A tryptophan on a strand of the target, ribosomal silencing factor RsfS from Tissierellia bacterium, marks a site that also includes leucines, acidic side chains and loops with exposed backbone. The binder is a 92-residue helical minibinder that starts out meeting this site mainly through its second helix.

Target sequence: MNSNDIARLMMKKLKERQGEDLLAYDISTASLGADVLVIATGRNTRHASALADELAELGRDSGLTLASREGRASGGWILLDFESIIVNVLDPQNRDYYALERLWKEYPLLDESSQY

Starting binder sequence: SRRRERLEELRRREEELRERYQAELEELLEEIRELQAKLKEEGIDPAEREELKKSARSFFRKFVRVASEFAEELQEILEEEEEEEEEEEEEE

This is the structural model for those sequences.
Amino acid sequence: MNSNDIARLMMKKLKERQGEDLLAYDISTASLGADVLVIATGRNTRHASALADELAELGRDSGLTLASREGRASGGWILLDFESIIVNVLDPQNRDYYALERLWKEYPLLDESSQY
Amino acid sequence: SRRRERLEELRRREEELRERYQAELEELLEEIRELQAKLKEEGIDPAEREELKKSARSFFRKFVRVASEFAEELQEILEEEEEEEEEEEEEE
């Protein structure tokens, strides 16, 4: 299963778990050395942490190595670095403040059928 | 009054916290931009390109960690400020 297929599974899991404002960018040409960047919003800090835990498990079950987990559970922004896929799960305050998707606006969404 | 002095101290701490974290976050963002610019240069051999990508990713991970710490520490100060303001309002 390639990185795009795994990212699509992650997006499906995020939707099942009520994640909001879901985005998956094809960043294979970016400076980060990953193929996909996923951004999701939880309803609050606890929900964002629970979503991140679910994705860490999904990535492991899909054969990815979790190279790094950044951010405190109480800080409202958690990054999971699976090498080929980078996942960001934020609470609403951090999502709005940093507007992370603006850094990646020049890159295409993984599929044009991806939801906003 | 003591309450007003405490509020001034909390706001001073907030300003110092924002200045410190924002300076660090701006520095990290500048490092990321510089690495991205180097990656756009022609003639970079594959090994150097991979090192630059690893560095850019490392800076991005640190940016997220620092931003998360900032948010947590800032929230603690703002909650304390809100409590002091509510107590002042109730003392009429």

All structures here are computed models, and the changes in binding are estimates that no experiment has checked. Each design is made from the best one so far, the baseline, and compared with it.

## Design 1: K53R

K53R is predicted to bind better and becomes the baseline. Lys53, on binder helix 2, rests against target Gly33. Arg53 instead lies along target Ser31 and Leu32 and hydrogen-bonds to the Ser31 backbone. Its longer reach and extra hydrogen-bond donors probably suit this loop.

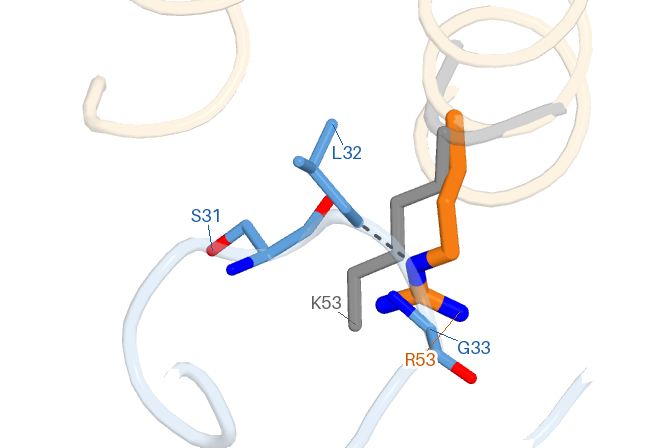
K53R beside target Ser31, Leu32 and Gly33, with the old side chain gray, the new one orange and target residues blue. Dashes in these pictures mark polar contacts in a single prediction; only those that persist from model to model count as bonds in the text.

## Design 2: A56R+F60L+E72A

A56R+F60L+E72A ranks far lower. No reliable binding pose emerges, leaving only the old contacts as clues. Binder Ala56 sits near target Leu32, Phe60 covers target Leu79 and Leu100, and Glu72 bonds with target Arg72 and Ser74. Crowding, reduced packing or the missing charge could each contribute.

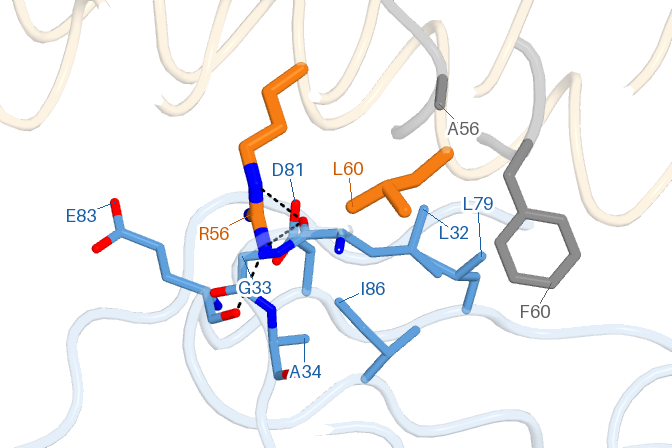
F60L and A56R, with target Leu32, Leu79, Asp81 and Ile86.

## Design 3: R53M

Predicted affinity is lower with R53M. Methionine still touches target Ser31, but its side chain cannot donate the hydrogen bond to that backbone. The binder shifts, and its Phe60 leaves target Leu79 and Leu100. A polar, positively charged tip appears to help here, so Arg53 stays.

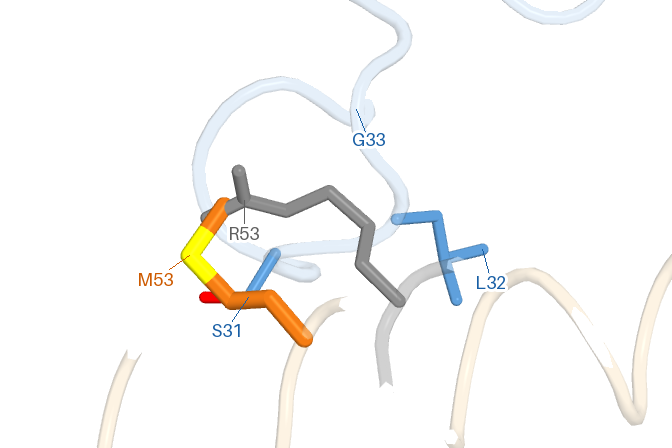
R53M next to target Ser31, Leu32 and Gly33.

## Design 4: R57K+F63W+A67G

R57K+F63W+A67G underperforms in silico. Binder Arg57 forms a salt bridge with target Asp81 and hydrogen-bonds to the target backbone at Leu32 and Glu83, whereas Lys57 only leans on Leu32 and Gly33. In a shifted pose, binder position 63 moves from target Trp77 and Tyr98 to Leu100 and Trp104, while Gly67 scarcely reaches Trp77. Losing the arginine's network is a plausible cause, though it is not isolated.

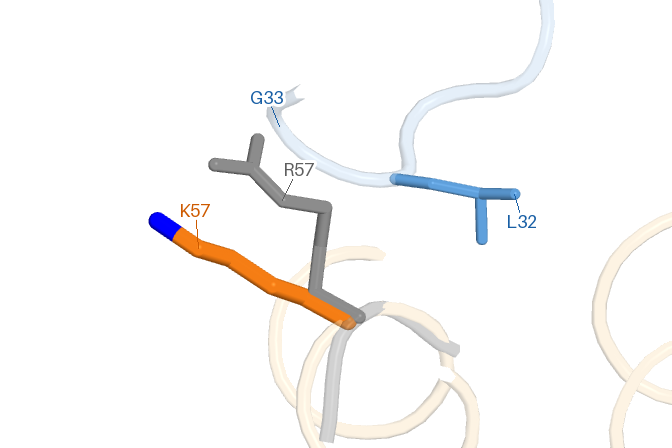
R57K near target Leu32 and Gly33, with the old binder laid onto the new pose.

## Design 5: R49Q+R61N+S68Q

R49Q+R61N+S68Q is expected to be a much weaker binder, and its placement is uncertain. Binder Arg49 only grazes target Ser31, so the other mutations are likelier causes. Asn61 lacks the charge that pairs with target Asp81, and Gln68 adds bulk where serine fits against target Gly71 and bonds to the Arg72 backbone.

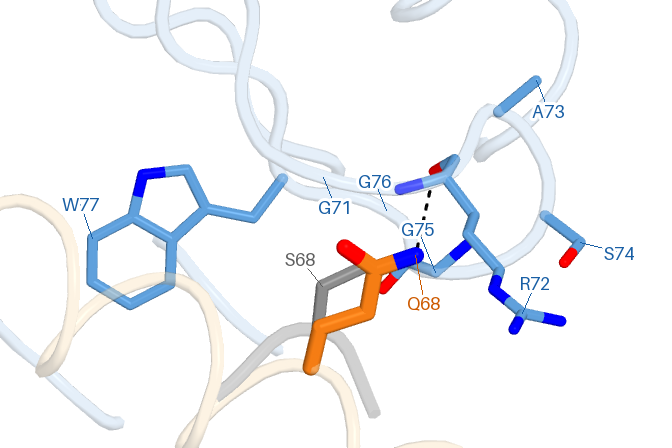
S68Q beside the target stretch from Gly71 to Trp77.

## Design 6: A56E+R61D+V64Y

With A56E+R61D+V64Y, predicted affinity is far lower and the model gives no trustworthy complex. Binder Asp61 would put negative charge beside target Glu70 and Asp81, and Glu56 would put it near the target's nonpolar Leu32. Tyr64 may also overfill the space that valine occupies against target Trp77 and Leu79.

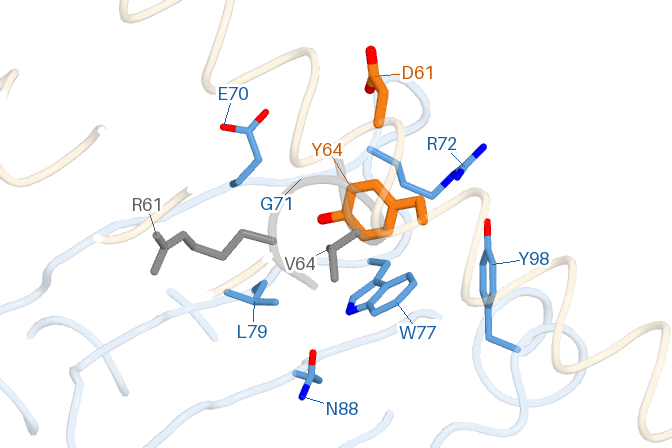
V64Y and R61D, with target Glu70, Trp77 and Leu79.

## Design 7: S68L

S68L alone ranks far lower, with no dependable pose. Leucine cannot replace the serine hydroxyl's bond to the backbone of target Arg72, and it is probably too large to sit against target Gly71. This suggests that S68Q may have contributed to the loss in design 5.

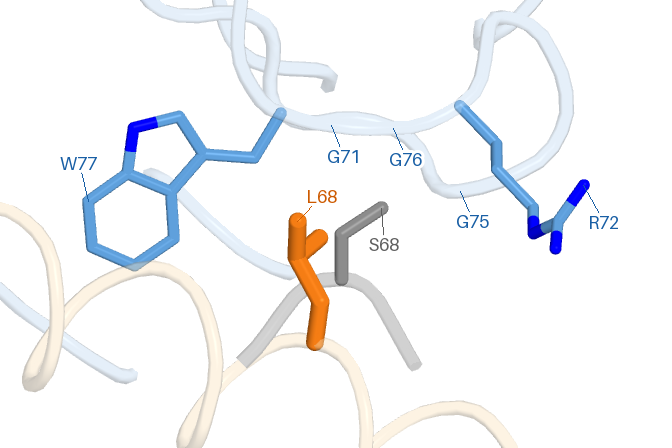
S68L near target Gly71, Arg72, Gly75 and Trp77.

## Design 8: R61K

R61K outperforms the baseline in silico and is carried forward. Lysine keeps the salt bridge to target Asp81 and the contact with Glu70, while adding a hydrogen bond to the target's Ser68 and packing against its Leu79. The slimmer cation seems to fit these strands better. Elsewhere, binder Gln36 gains a hydrogen bond to target Ser31 as Arg53 loses its own.

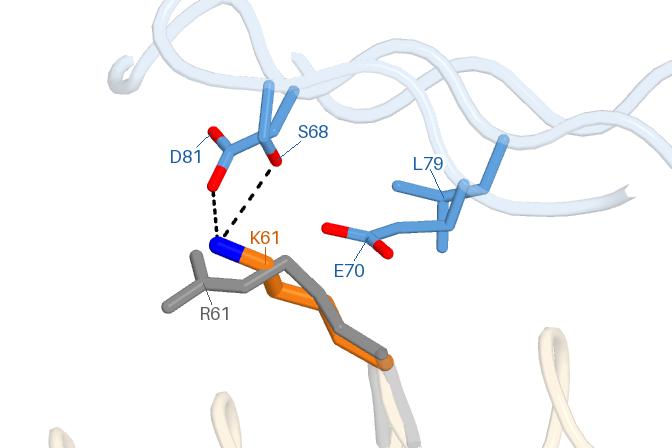
R61K among target Ser68, Glu70, Leu79 and Asp81.

## Design 9: Q22R+R53Y+A56G

Q22R+R53Y+A56G ranks about level with the baseline and is not kept. Binder Tyr53 spreads across target Ser31, Leu32 and Gly33, but Gly56 barely meets that loop, and Arg22 on helix 1 loses glutamine's hydrogen bond to target Tyr97. The gains and losses may cancel.

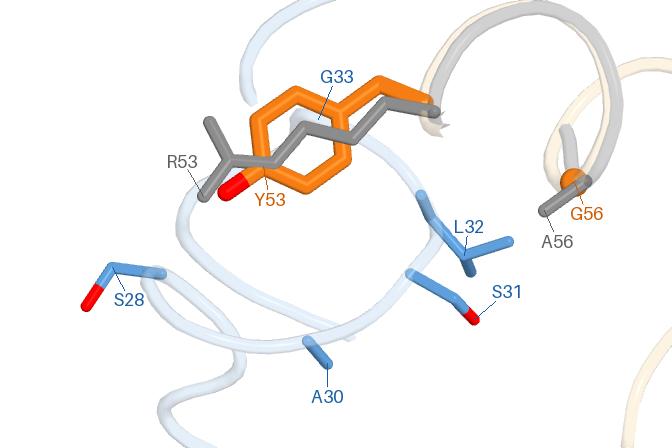
R53Y and A56G along target Ser31, Leu32 and Gly33.

## Design 10: F60Y+F63W+A71G

Predicted affinity is higher for F60Y+F63W+A71G, the new baseline. Binder Tyr60 keeps target Leu32 and Leu79, trades Leu100 for Leu37 and Trp104, and hydrogen-bonds to Asn88. Binder Trp63 holds target Trp77 and Tyr98 while its larger ring extends to Leu100 and Leu103. The binder's Gly71 largely withdraws from target Gly75.

Fuller coverage of the hydrophobic surface is the likely benefit, although no single mutation can be credited. F63W also appears in design 4, where it has different companions and makes different contacts.

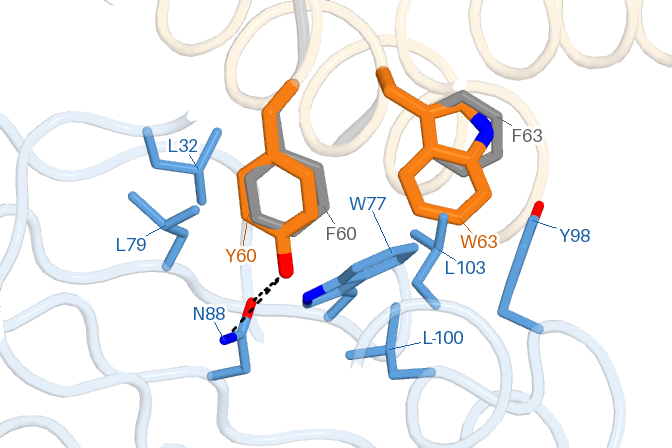
F60Y and F63W against target Leu32, Trp77, Leu79, Asn88, Tyr98, Leu100 and Leu103.

## Design 11: L29V+A56H+V64Y

L29V+A56H+V64Y is predicted to bind much worse. Binder Val29 exchanges target Leu103 for Arg102, His56 bonds to the target backbone at Ala30, and Tyr64 does so at Glu70, Gly71 and Trp77. Binder Arg57 loses its packing against target Glu83 and Ile86. The contacts do not readily explain so large a drop, though the bigger rings may strain the fit.

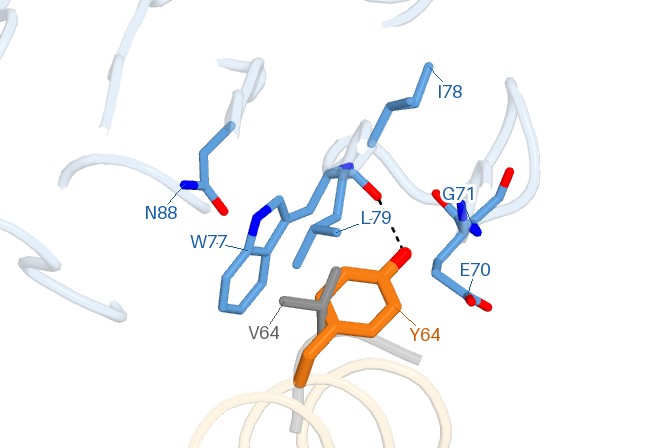
V64Y beside target Glu70, Gly71, Trp77 and Leu79.

## Design 12: R33H+A56L+Y60V

R33H+A56L+Y60V leaves predicted affinity about unchanged, and the baseline stands. Binder Val60 gives up tyrosine's broad packing and its bond to target Asn88, while position 33 remains peripheral. Binder Leu56, Arg53 and Arg57 all gain contact with target Leu32, which may compensate for the missing ring.

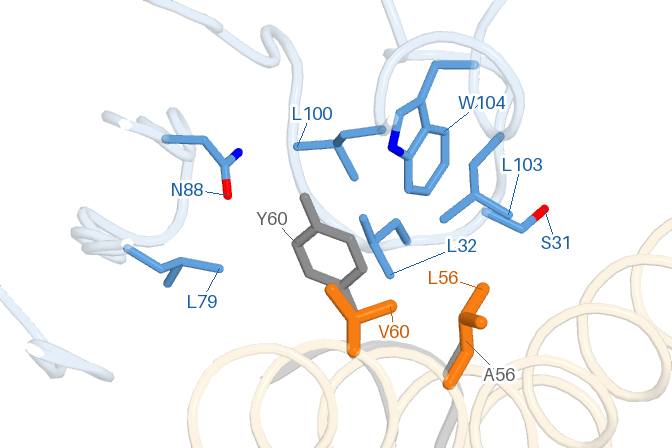
Y60V and A56L, with target Ser31, Leu32, Leu79 and Asn88.

## Design 13: A67Q

A67Q underperforms badly in silico. Glutamine retains alanine's contacts with target Trp77 and Tyr98 and even hydrogen-bonds to Tyr98. However, binder Leu25, Arg57 and Glu72 lose packing against target Tyr98, Ile86 and Gly75, respectively. The longer polar side chain may wedge apart surfaces that a methyl group allows to meet.

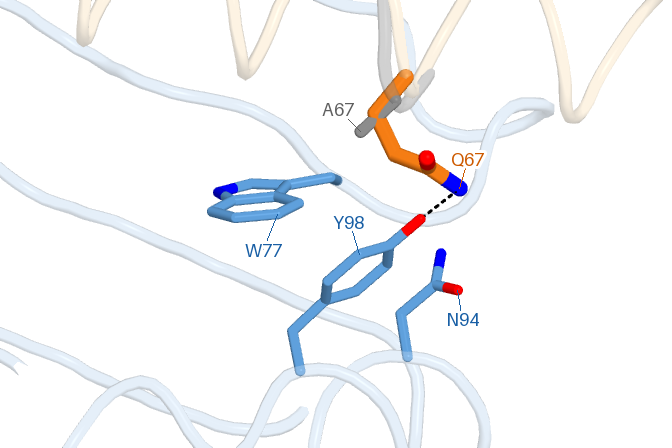
A67Q next to target Trp77, Asn94 and Tyr98.

## Design 14: R53T+V64Y+S68K

A far weaker binder is expected from R53T+V64Y+S68K, which cannot be placed on the target with confidence. Thr53 shortens the side chain facing target Ser31, Tyr64 again brings bulk toward target Trp77 and Leu79, and Lys68 removes the hydroxyl that bonds to target Arg72. The last two echo earlier losses, but their shares cannot be separated.

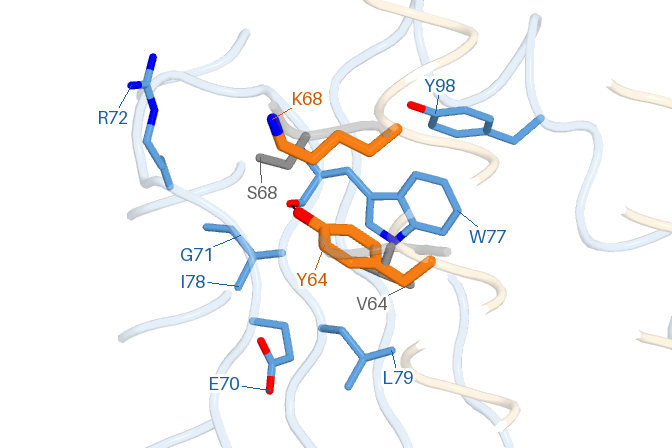
V64Y and S68K near target Gly71, Arg72, Trp77 and Leu79.

## Design 15: L39Y+A56S+V64A

L39Y+A56S+V64A ranks higher and takes over as the baseline. Tyr39 on binder helix 1 reaches target Ala30 as well as Ser31. Binder Ser56 adds a hydrogen bond to target Ser31 and contact with Leu32, while Ala64 still meets target Trp77 and Leu79 with less bulk. A better grip on the loop, an easier fit over the strand, or both could explain the gain.

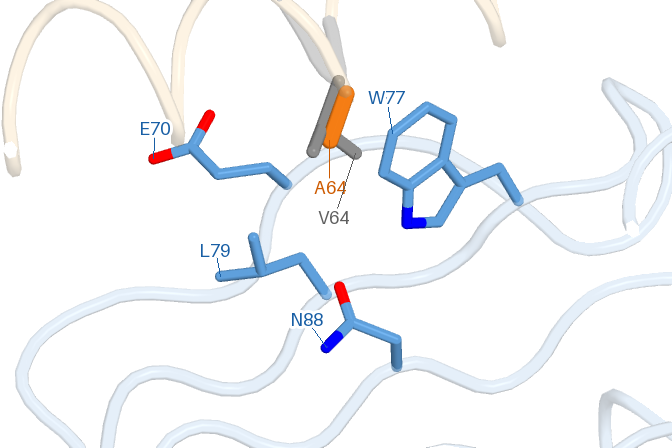
V64A facing target Glu70, Trp77, Leu79 and Asn88.

## Design 16: L35R

L35R is predicted to bind about as well as the baseline and is not adopted. Both leucine and arginine at this helix 1 position only brush target Ser31, so there seems to be little interaction to gain or lose.

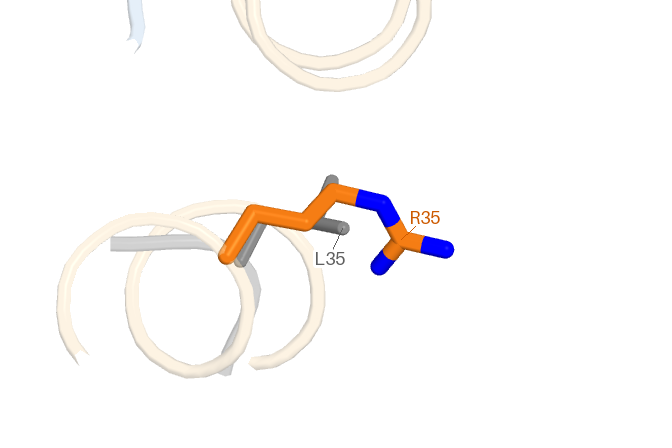
L35R, with no target residue close enough to be drawn.

## Design 17: Q22E

The ranking is essentially unchanged by Q22E, so Gln22 stays. In this baseline, glutamine makes only glancing contact with target Tyr97, as does glutamate. The added charge probably lies too far toward the rim to matter.

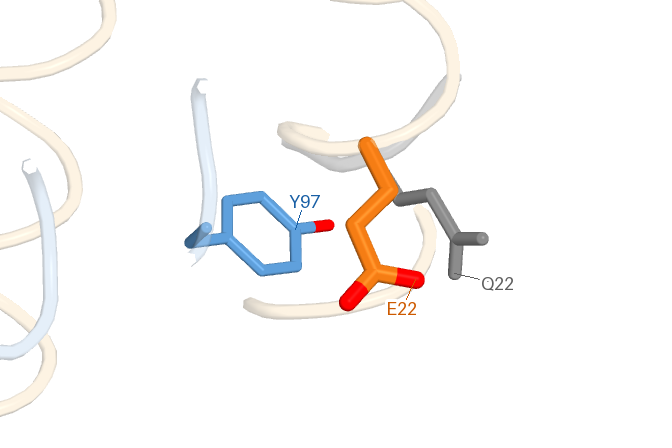
Q22E near target Tyr97.

## Design 18: W63V

Predicted affinity is much lower with W63V, and Trp63 is retained. Valine reaches only target Trp77, giving up Tyr98, Leu100 and Leu103. This isolated mutation supports the inference that a broad ring is valuable for spanning the patch between the target's strand and helical residues.

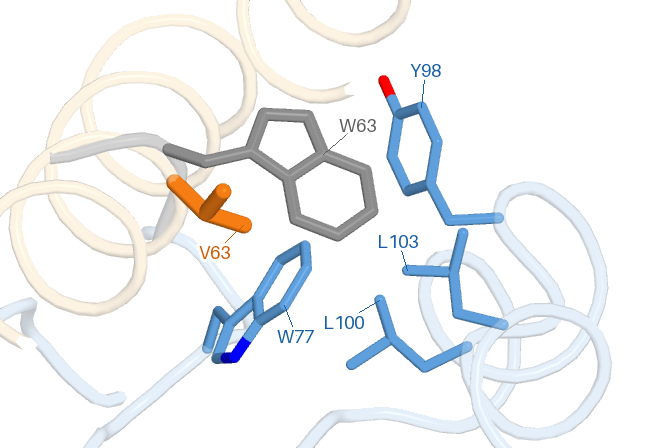
W63V against target Trp77, Tyr98, Leu100 and Leu103.

## The best design and what the predictions favor

Design 15 is the best overall and is predicted to bind far better than the starting binder. It carries L39Y+K53R+A56S+F60Y+R61K+F63W+V64A+A71G.

Final binder sequence: SRRRERLEELRRREEELRERYQAELEELLEEIRELQAKYKEEGIDPAEREELRKSSRSFYKKWARVASEFGEELQEILEEEEEEEEEEEEEE

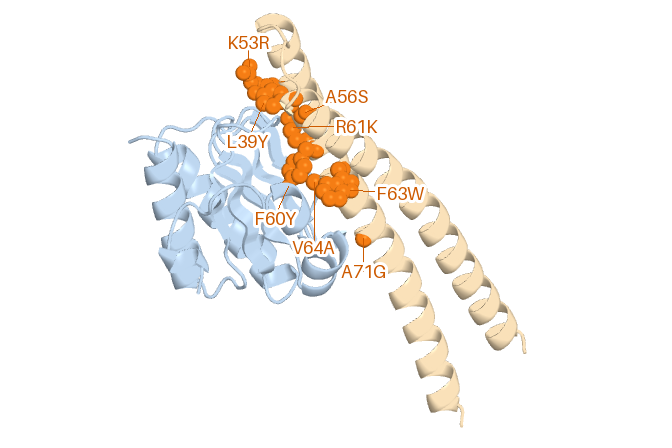
The final complex, with the target pale blue, the binder pale orange and side chains that differ from the start as orange spheres.

The predictions favor an interface carried by binder helix 2, with a large aromatic at position 63 spanning target Trp77, Tyr98, Leu100 and Leu103. Binder Tyr60 adds packing and a bond to target Asn88, though valine is tolerated there in a design that also has Leu56.

Where the helix runs close to target Trp77 and the preceding loop, small binder residues are favored: alanine at 64 and 67, and serine at 68. Toward target Asp81 and Glu70, the models prefer positive charge, supplied by binder Arg57 and Lys61. Binder Tyr39, Arg53 and Ser56 line the loop around target Ser31, while the peripheral positions 22 and 35 tolerate the changes tried.

The predictions argue against methionine at binder position 53, shrinking Trp63, or enlarging positions 67 and 68. Tyrosine at 64 and loss of positive charge at 61 also look unfavorable, though both appear only in combinations. At the tight positions, an added hydrogen bond does not appear to make up for added bulk.